The target is YifN, a putative uncharacterized protein from Escherichia coli: MAINFSPKVGEILECNFGNYPVSQNGPFSTTYYDGRIPPEMIKNRLVVVLNGKINGNACIVVPLSTTRDQDKLKRGMHVEIASNVINDLQFFDQQIRWAKADLVQQVSRNRLNRARTYRGYLNQCLPHELVADIQRAVIKSINAISLIN

The starting binder is a 126-residue nanobody: EVQLVESGGGLVQPGGSLRLSCAASGRTESINYMAWYRQAPGKGRELVAGINKRGRIYYADSVKGRFTISRDNAKNTLYLQMNSLRPEDTAVYYCVALAYDDDDDSYWGGEDSEYWGQGTLVTVSS

Predicted complex (target, then binder):
């Protein structure tokens, strides 16, 4: 069920990024804006919210992943989240995760859901310092670090 | 494209035991998480017990110590041993499987990610 509130900066949610369109006629469905097209992100994933209120119903989010990318970490575009930082979830085991700040994007609030725990739903924001690290990684990812020293 | 078939439900007296089984077939290699949910008349579905591919087990507080979840990976079968049954355990019990893409920490939305069995009725009454 999509959230019915404006999420806070740093809040952890699930985002349904959707699927690639299915077409019986092949590639035309993958090149039109009727849905997601490669290499756009798809499936349900954890995200961190960096802006909870854009145009009334949109948010800016950074996706999380258990896939480590050494180059992106070295370049400061990904931020490590230790395995114990996010509370225990039903579908996302506690593991080391990385915020992929180079994949920052706007999404409809209708794509956002609360993450399921074993007892209900997650209500959690990342620590402020970790959110700041992710924000700095977004600035690096858009080649703008020189603007903020 | 995962099919789940539950069995083992029935009528039992308070204090009795039942063992539920859930046989998974189809694309079972993608299953990362399996669970039992239950739904009593007039109530929402609740998670009873779950087990993931790494062997982590969860039990709802209401069944802890009485129910035991287990999984036979060779047979792709999930079990729920229910002991010391109480009238409030009366419900339709559903087997659930969640398919993940292990390579990118994600699962498919909607019908492509959660597979549900038909349910098996457990009635606990004198």
């Amino acid at each position: 069920m999509a959230i019915n509130f404006s999420p806070k900066v740093g809040e952890i949610l699930e985002c349904n990024f959707g699927n690639y369109p299915v077409s019986q006629n092949g590639p035309f469905s993958t090149t039109y804006y009727d849905g997601r097209i490669p290499p756009e992100m798809i499936k349900n994933r954890l995200v961190v919210v960096l802006n909870g209120k854009i145009n009334g119903n949109a948010c800016i989010v950074v996706p999380l992943s258990t896939t480590r990318d050494q180059d992106k970490l070295k370049r400061g575009m990904h931020v490590e989240i230790a395995s114990n930082v996010i509370n225990d979830l039903q579908f996302f085991d506690q593991q080391i995760r990385w915020a992929k700040a180079d994949l920052v994007q706007q999404v409809s609030r209708n794509r956002l859901n609360r993450a399921r725990t074993y007892r209900g739903y997650l209500n959690q924001c990342l620590p402020h310092e970790l959110v700041a690290d992710i924000q700095r990684a977004v600035i690096k990812s858009i080649n703008a670090i020189s603007l903020i020293n | 494209e995962v099919q789940l078939v539950e069995s083992g439900g029935g009528l039992v007296q308070p204090g009795g035991s039942l063992r539920l089984s859930c046989a998974a077939s189809g694309r079972t290699e993608s299953i990362n998480y399996m669970a039992w949910y239950r739904q009593a008349p007039g109530k929402g579905r609740e998670l009873v017990a779950g087990i993931n591919k790494r062997g982590r087990i969860y039990y709802a507080d209401s069944v802890k110590g009485r129910f035991t979840i287990s999984r036979d990976n060779a047979k792709n079968t999930l079990y729920l041993q229910m002991n010391s049954l109480r009238p409030e355990d009366t419900a339709v019990y559903y087997c659930v499987a969640l398919a993940y893409d292990d390579d990118d920490d994600s699962y498919w939305g909607g019908e492509d990610s959660e597979y549900w069995g038909q349910g098996t009725l457990v009635t606990v009454s004198s």

The site on YifN combines strand residues, including Asn44, Arg45 and Arg97, with loops carrying Lys43, Phe91, Phe92, Asp93 and Tyr118. Numbering runs sequentially along each chain, without an antibody scheme.

All structures and binding effects here are computed, not measured. Each step makes substitutions in the reference, the best binder so far. Initially that is the starting nanobody, which has no reliable modelled position on the target.

## Step 1: Leu98 and Glu114

Problem: Do isoleucine in place of Leu98 and leucine in place of Glu114, both in the CDR3 loop, damage predicted binding?

Solution: They do. Neither design docks convincingly, so contacts cannot explain the loss, and neither substitution can be singled out.

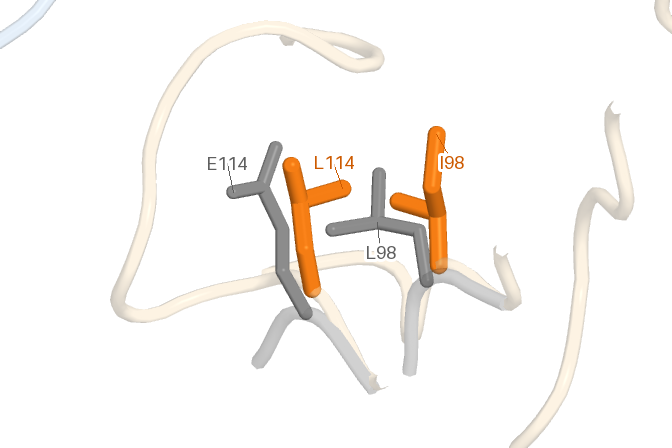
Isoleucine for Leu98 and leucine for Glu114, with old side chains gray, new ones orange and target residues blue when close enough to draw (none here). Only one of the repeated predictions is pictured each time, with dashes for its possible hydrogen bonds; the discussion ignores those that don't recur across predictions.

## Step 2: Asp112

Problem: Up, down or flat: where does threonine in place of CDR3's Asp112 send predicted binding?

Solution: Down. A negative charge is gone, but the placement remains too uncertain to identify any partner for it.

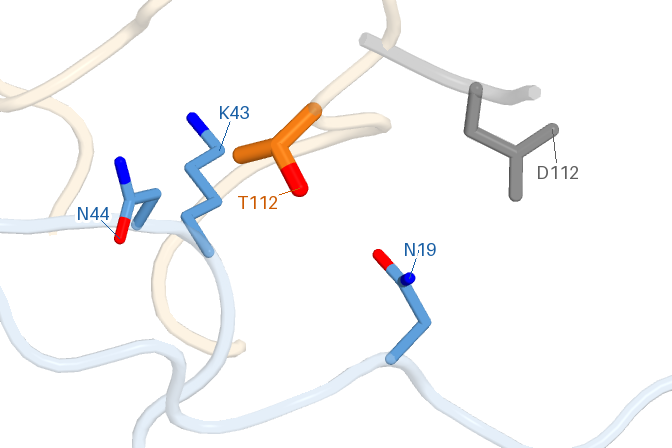
Threonine for Asp112, with target Asn19, Lys43 and Asn44.

## Step 3: Asp104

Problem: Would asparagine in place of CDR3's Asp104 make the nanobody bind any differently?

Solution: Yes, more weakly, by prediction. Docking is still unresolved, but asparagine keeps roughly the same shape, suggesting that the charge matters.

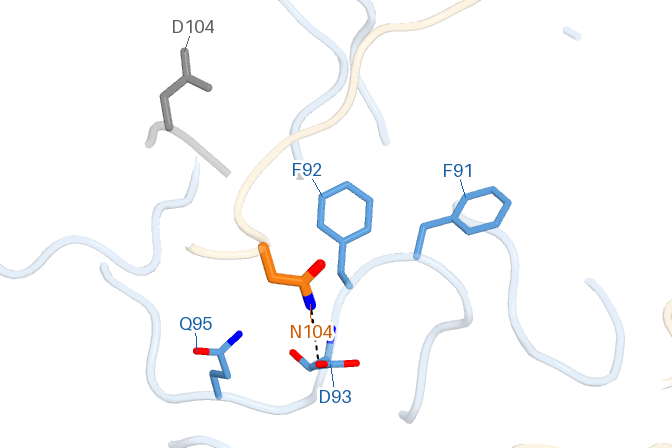
Asparagine for Asp104, with target Phe91, Phe92, Asp93 and Gln95.

## Step 4: Tyr58 and Tyr100

Problem: Are leucines in place of Tyr58 in CDR2 and Tyr100 in CDR3 worth keeping?

Solution: Probably not, as predicted binding appears to decline. Two aromatic rings go at once, with no dependable structure to separate their effects.

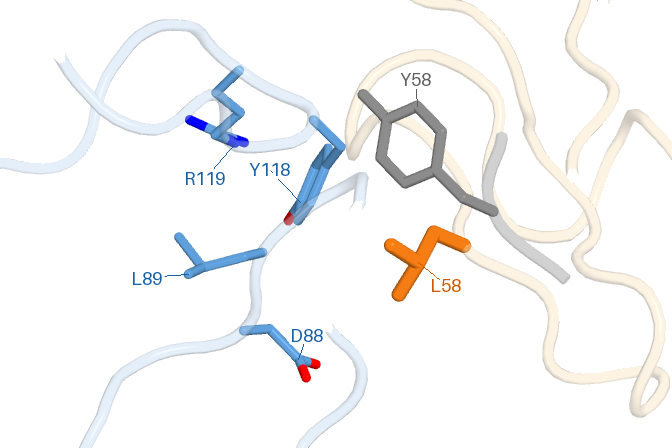
Leucine for Tyr58, with target Asp88, Leu89, Tyr118 and Arg119.

## Step 5: Asp112

Problem: Is tyrosine in place of Asp112 an upgrade or a downgrade?

Solution: A predicted downgrade, again without clear docking. Small and large neutral replacements both fare worse, hinting that the acid is useful.

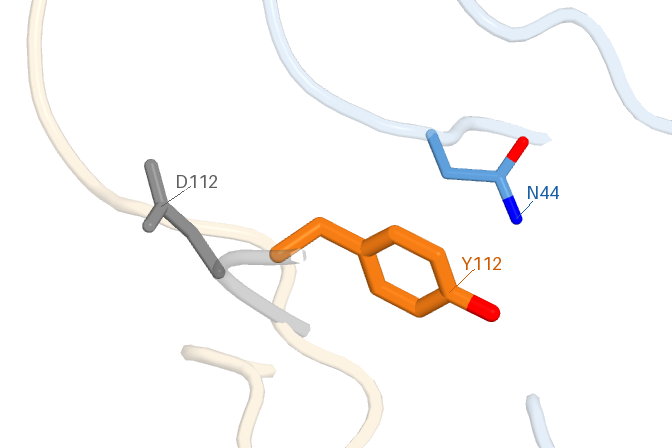
Tyrosine for Asp112, with target Asn44.

## Step 6: Leu98

Problem: With serine in place of Leu98 as the only difference, would binding stay the same?

Solution: No, it is predicted to decrease. Contacts remain unknown, though small, polar serine may lack hydrophobic bulk that this position needs.

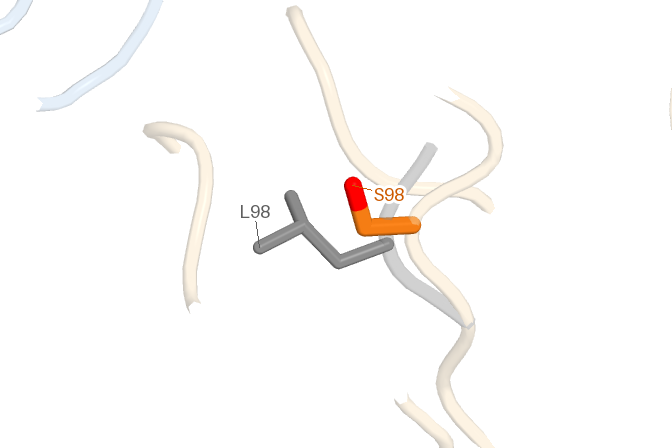
Serine for Leu98, with no target residue close enough to draw.

## Step 7: Asp102

Problem: Does glutamate in place of Asp102, in the starting nanobody's CDR3, damage binding?

Solution: It doesn't. Predicted binding improves greatly, and this becomes the reference. The binder now has a credible placement, in which Glu102 just grazes target Thr66. That hardly explains the gain, though the extra methylene may let the loop settle differently while keeping its charge.

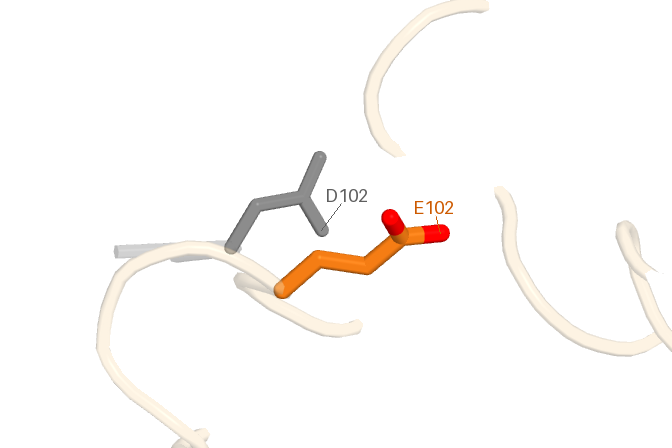
Glutamate for Asp102, with no target residue close enough to draw.

## Step 8: Glu114

Problem: Binder Glu114 forms a salt bridge with target Arg116. With leucine in its place, is predicted binding up, down or flat?

Solution: Flat, so the reference stays. Leu114 rests against target Phe91, and this hydrophobic contact may offset the lost charge pair, although other contacts shift too.

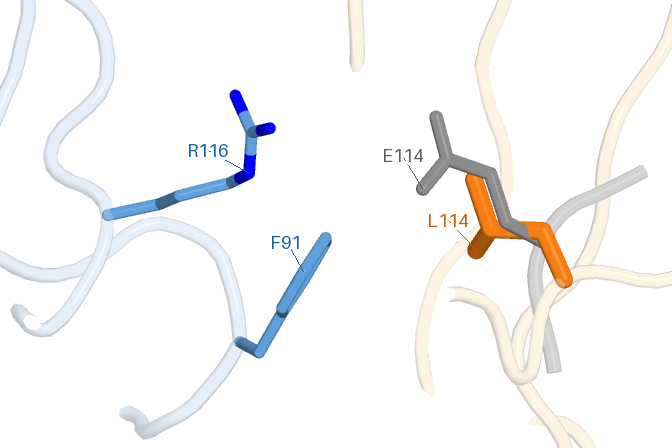
Leucine for Glu114, with target Phe91 and Arg116.

## Step 9: Lys53 and Glu114

Problem: CDR2's Lys53 has no consistent target contact, while Glu114 pairs with target Arg116. Would arginine in place of Lys53, plus leucine in place of Glu114, change binding?

Solution: Essentially no change is predicted, and neither is kept. Leu114 again meets target Phe91, while Arg53 preserves a positive charge that still finds no partner.

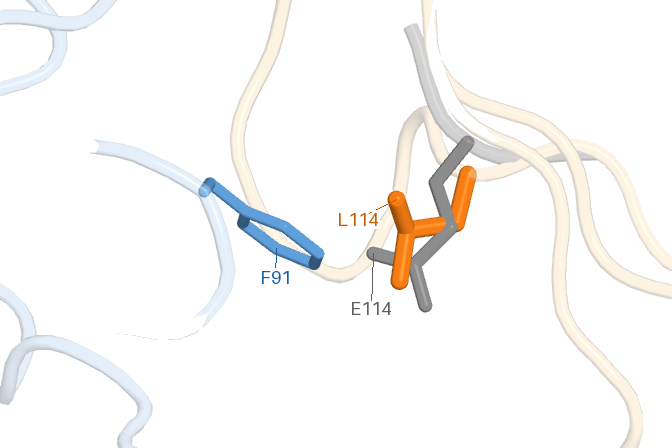
Leucine for Glu114, with target Phe91.

## Step 10: Arg54

Problem: CDR2's Arg54 makes a salt bridge to target Asp93, and both hydrogen bonds to and lies against target Gln95. Is leucine in its place worth adopting?

Solution: No, predicted binding falls sharply, and the binder loses its defined placement. The likely reason is that leucine supplies neither the charge nor the hydrogen bond donors this polar patch invites.

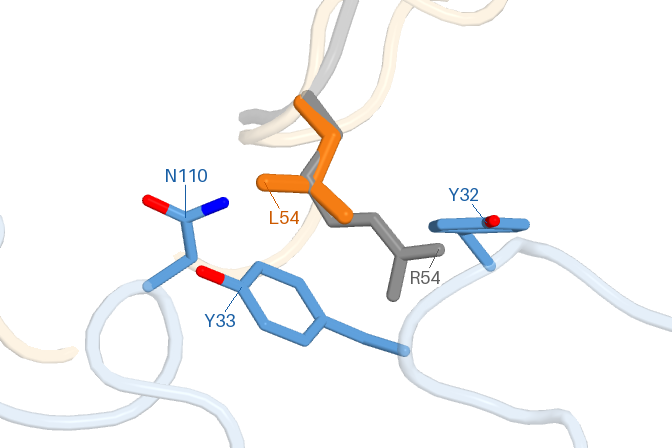
Leucine for Arg54, with the target's Tyr32, Tyr33 and Asn110.

## Step 11: Trp108

Problem: CDR3's Trp108 lies against target Asn19, Ile42 and Lys43. Is glutamate in its place an upgrade or a downgrade?

Solution: A predicted upgrade, which joins Glu102 in the reference. Glu108 stays against target Lys43 and forms a salt bridge with it, while binder Asp104 loses its own bridge to that lysine. A complementary charge seems to suit this spot better than a large ring.

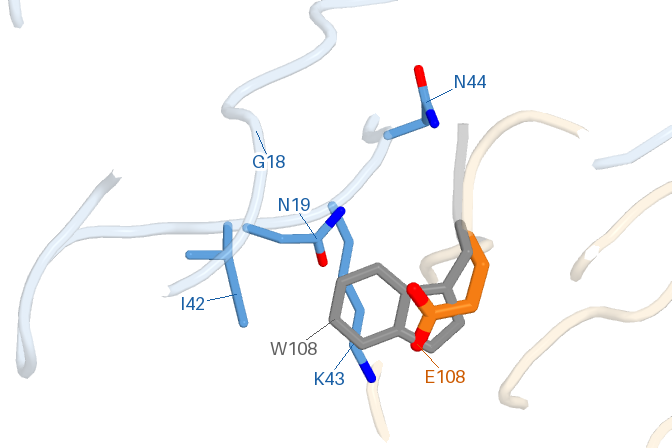
Glutamate for Trp108, with target Asn19, Ile42, Lys43 and their neighbours.

## Step 12: Glu29 and Glu114

Problem: CDR1's Glu29 has no regular target partner, and Glu114 pairs with target Arg116. With leucine in place of each, would binding stay the same?

Solution: Yes, it is expected to stay about level, and the reference stands. Leu29 makes no lasting contact, and Leu114 repeats its apparently even trade of target Arg116 for Phe91.

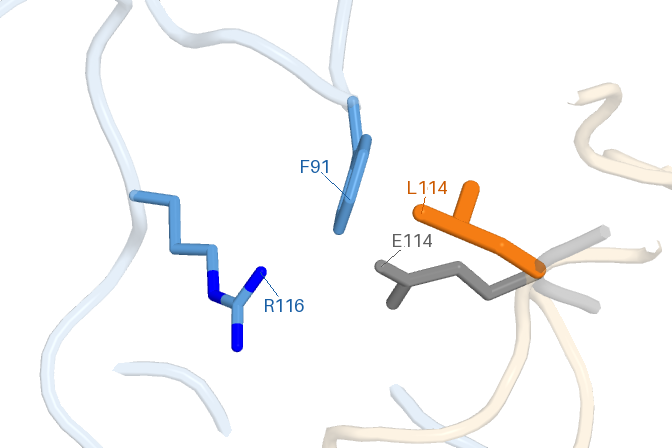
Leucine for Glu114, with target Phe91 and Arg116.

## Step 13: Leu98

Problem: Binder Leu98 now sits against target Gln90 and Phe91. Does tyrosine in its place damage binding?

Solution: It does; predicted binding suffers. Tyr98 touches only Phe91 of that pair, and binder Arg54 loses its bridge to target Asp93. Together with the earlier replacements, this suggests that leucine's size and shape fit well here.

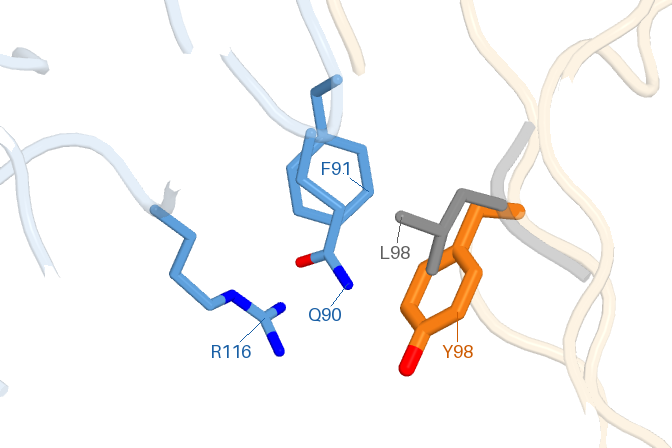
Tyrosine for Leu98, with target Gln90, Phe91 and Arg116.

## Step 14: Ser113

Problem: CDR3's Ser113 nestles against target Phe91. With tyrosine in its place, is predicted binding up, down or flat?

Solution: Down. Tyr113 gives up that contact and only brushes target Asn44 and Arg116, perhaps because its ring cannot fit where serine does.

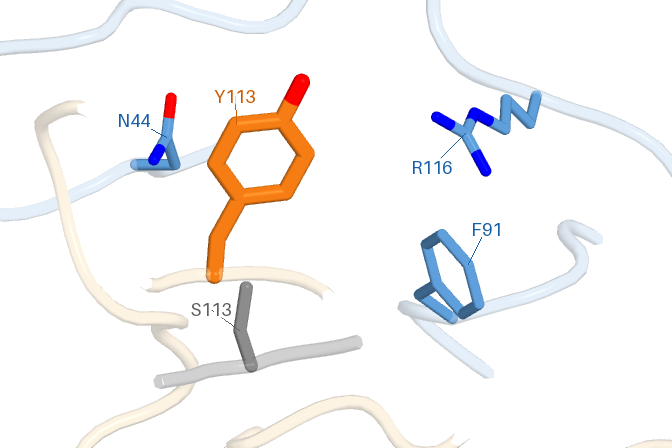
Tyrosine for Ser113, with target Asn44, Phe91 and Arg116.

## Step 15: Tyr58

Problem: Binder Tyr58 leans on target Tyr118 and Arg119 and hydrogen bonds to the former's backbone. Would the nanobody bind differently with histidine in its place?

Solution: Yes, it is predicted to bind more weakly. His58 retains only the packing against target Tyr118, plausibly because its smaller ring offers less reach and surface.

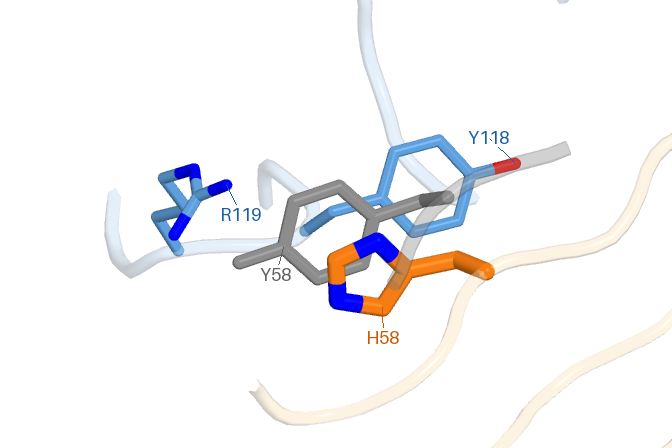
Histidine for Tyr58, with target Tyr118 and Arg119.

## Step 16: Ser106

Problem: CDR3's Ser106 tucks against target Lys43 and Arg45. Is glutamate in its place worth keeping?

Solution: No, predicted binding drops steeply, and no reliable docking remains. Despite the two positive neighbours, there may simply be no room for a longer side chain.

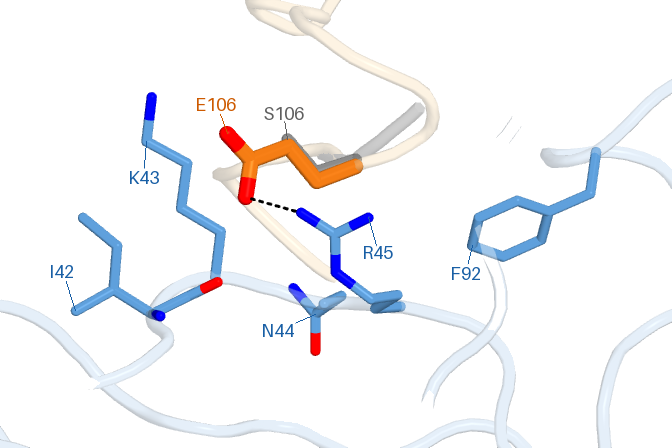
Glutamate for Ser106, with target Ile42, Lys43, Asn44, Arg45 and Phe92.

## Step 17: Ile57 and Ala99

Problem: CDR2's Ile57 makes no persistent target contact, and CDR3's Ala99 skims target Phe91. Is threonine in place of Ile57, with proline in place of Ala99, an upgrade or a downgrade?

Solution: Neither; it is a predicted sideways move and is not kept. Thr57 still lacks a partner and Pro99 still skims the same ring, which may be why little changes.

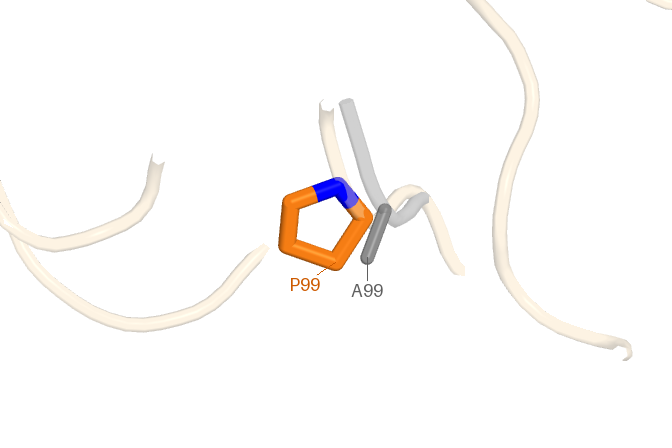
Proline for Ala99, with no target residue close enough to draw.

## Step 18: Glu114

Problem: If the only difference were isoleucine in place of Glu114, the partner of target Arg116, would binding stay the same?

Solution: Yes, predicted binding roughly holds, and the reference is unchanged. Ile114 lies against target Phe91 and Arg116, so packing again seems to compensate for the salt bridge.

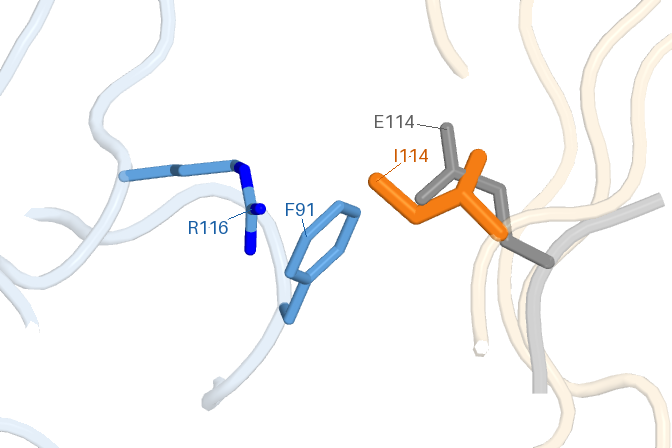
Isoleucine for Glu114, with target Phe91 and Arg116.

## Step 19: Ala99 and Glu114

Problem: Binder Ala99 lightly touches target Phe91, and binder Glu114 still pairs with target Arg116. Does leucine in place of each damage binding?

Solution: It doesn't; predicted binding improves, and both are kept. Leu114 meets target Phe91, while Leu99 has no consistent target contact. Binder Tyr33 and Asn52 gain hydrogen bonds to target Gln90 and Asp93, respectively, but these also appear in variants that do not improve. The contacts therefore leave the gain unexplained, and the credit belongs to the pair.

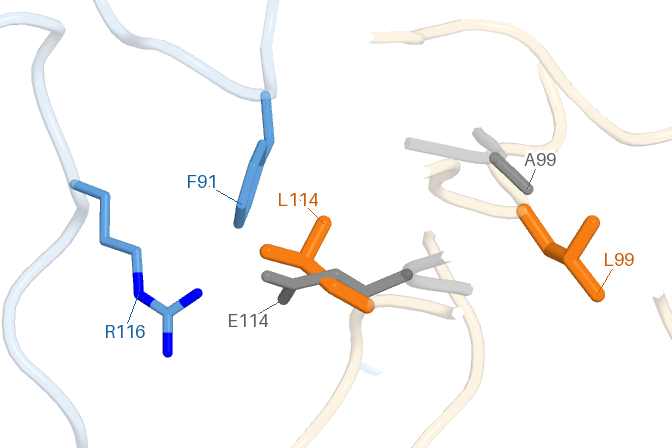
Leucines for Ala99 and Glu114, with target Phe91 and Arg116.

## The resulting design

The best design carries Leu99, Glu102, Glu108 and Leu114: EVQLVESGGGLVQPGGSLRLSCAASGRTESINYMAWYRQAPGKGRELVAGINKRGRIYYADSVKGRFTISRDNAKNTLYLQMNSLRPEDTAVYYCVALLYDEDDDSYEGGEDSLYWGQGTLVTVSS

It is predicted to bind far better than the start, with moderate confidence in the modelled interface.

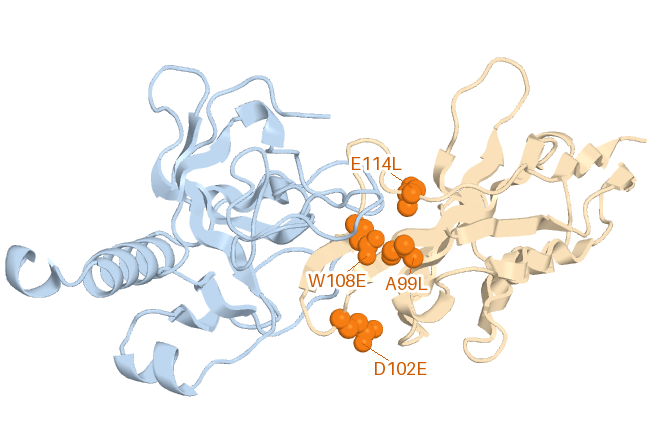
The final complex, with the target pale blue, the binder pale orange and the substituted side chains as orange spheres.

## What YifN wants from a binder

The predictions favor an acidic CDR3 facing the target's positive charges. Binder Asp101, Asp104 and Asp105 pair with target Lys43, Arg45 and Arg97, respectively, and binder Glu108 rests on that same lysine. Glutamate is strongly preferred to aspartate at 102, and aspartate beats the neutral residues tried at 112, though contacts explain neither preference.

Around target Phe91 and Phe92, the models favor aromatic and hydrophobic side chains: binder Tyr33, Leu98, Tyr100 and Tyr107, the last also hydrogen bonding to target Glu14 and Asn44. Binder Leu114 joins this patch but brings a predicted gain only alongside Leu99. In CDR2, the preferences are arginine at 54, opposite target Asp93, and tyrosine at 58, against target Tyr118.

The predictions argue most strongly against leucine at binder position 54 and glutamate at 106. They also favor keeping Leu98 and the charge at 104, and leaving Ser106 and Ser113 small, even where a nearby charge or ring seems to invite something larger.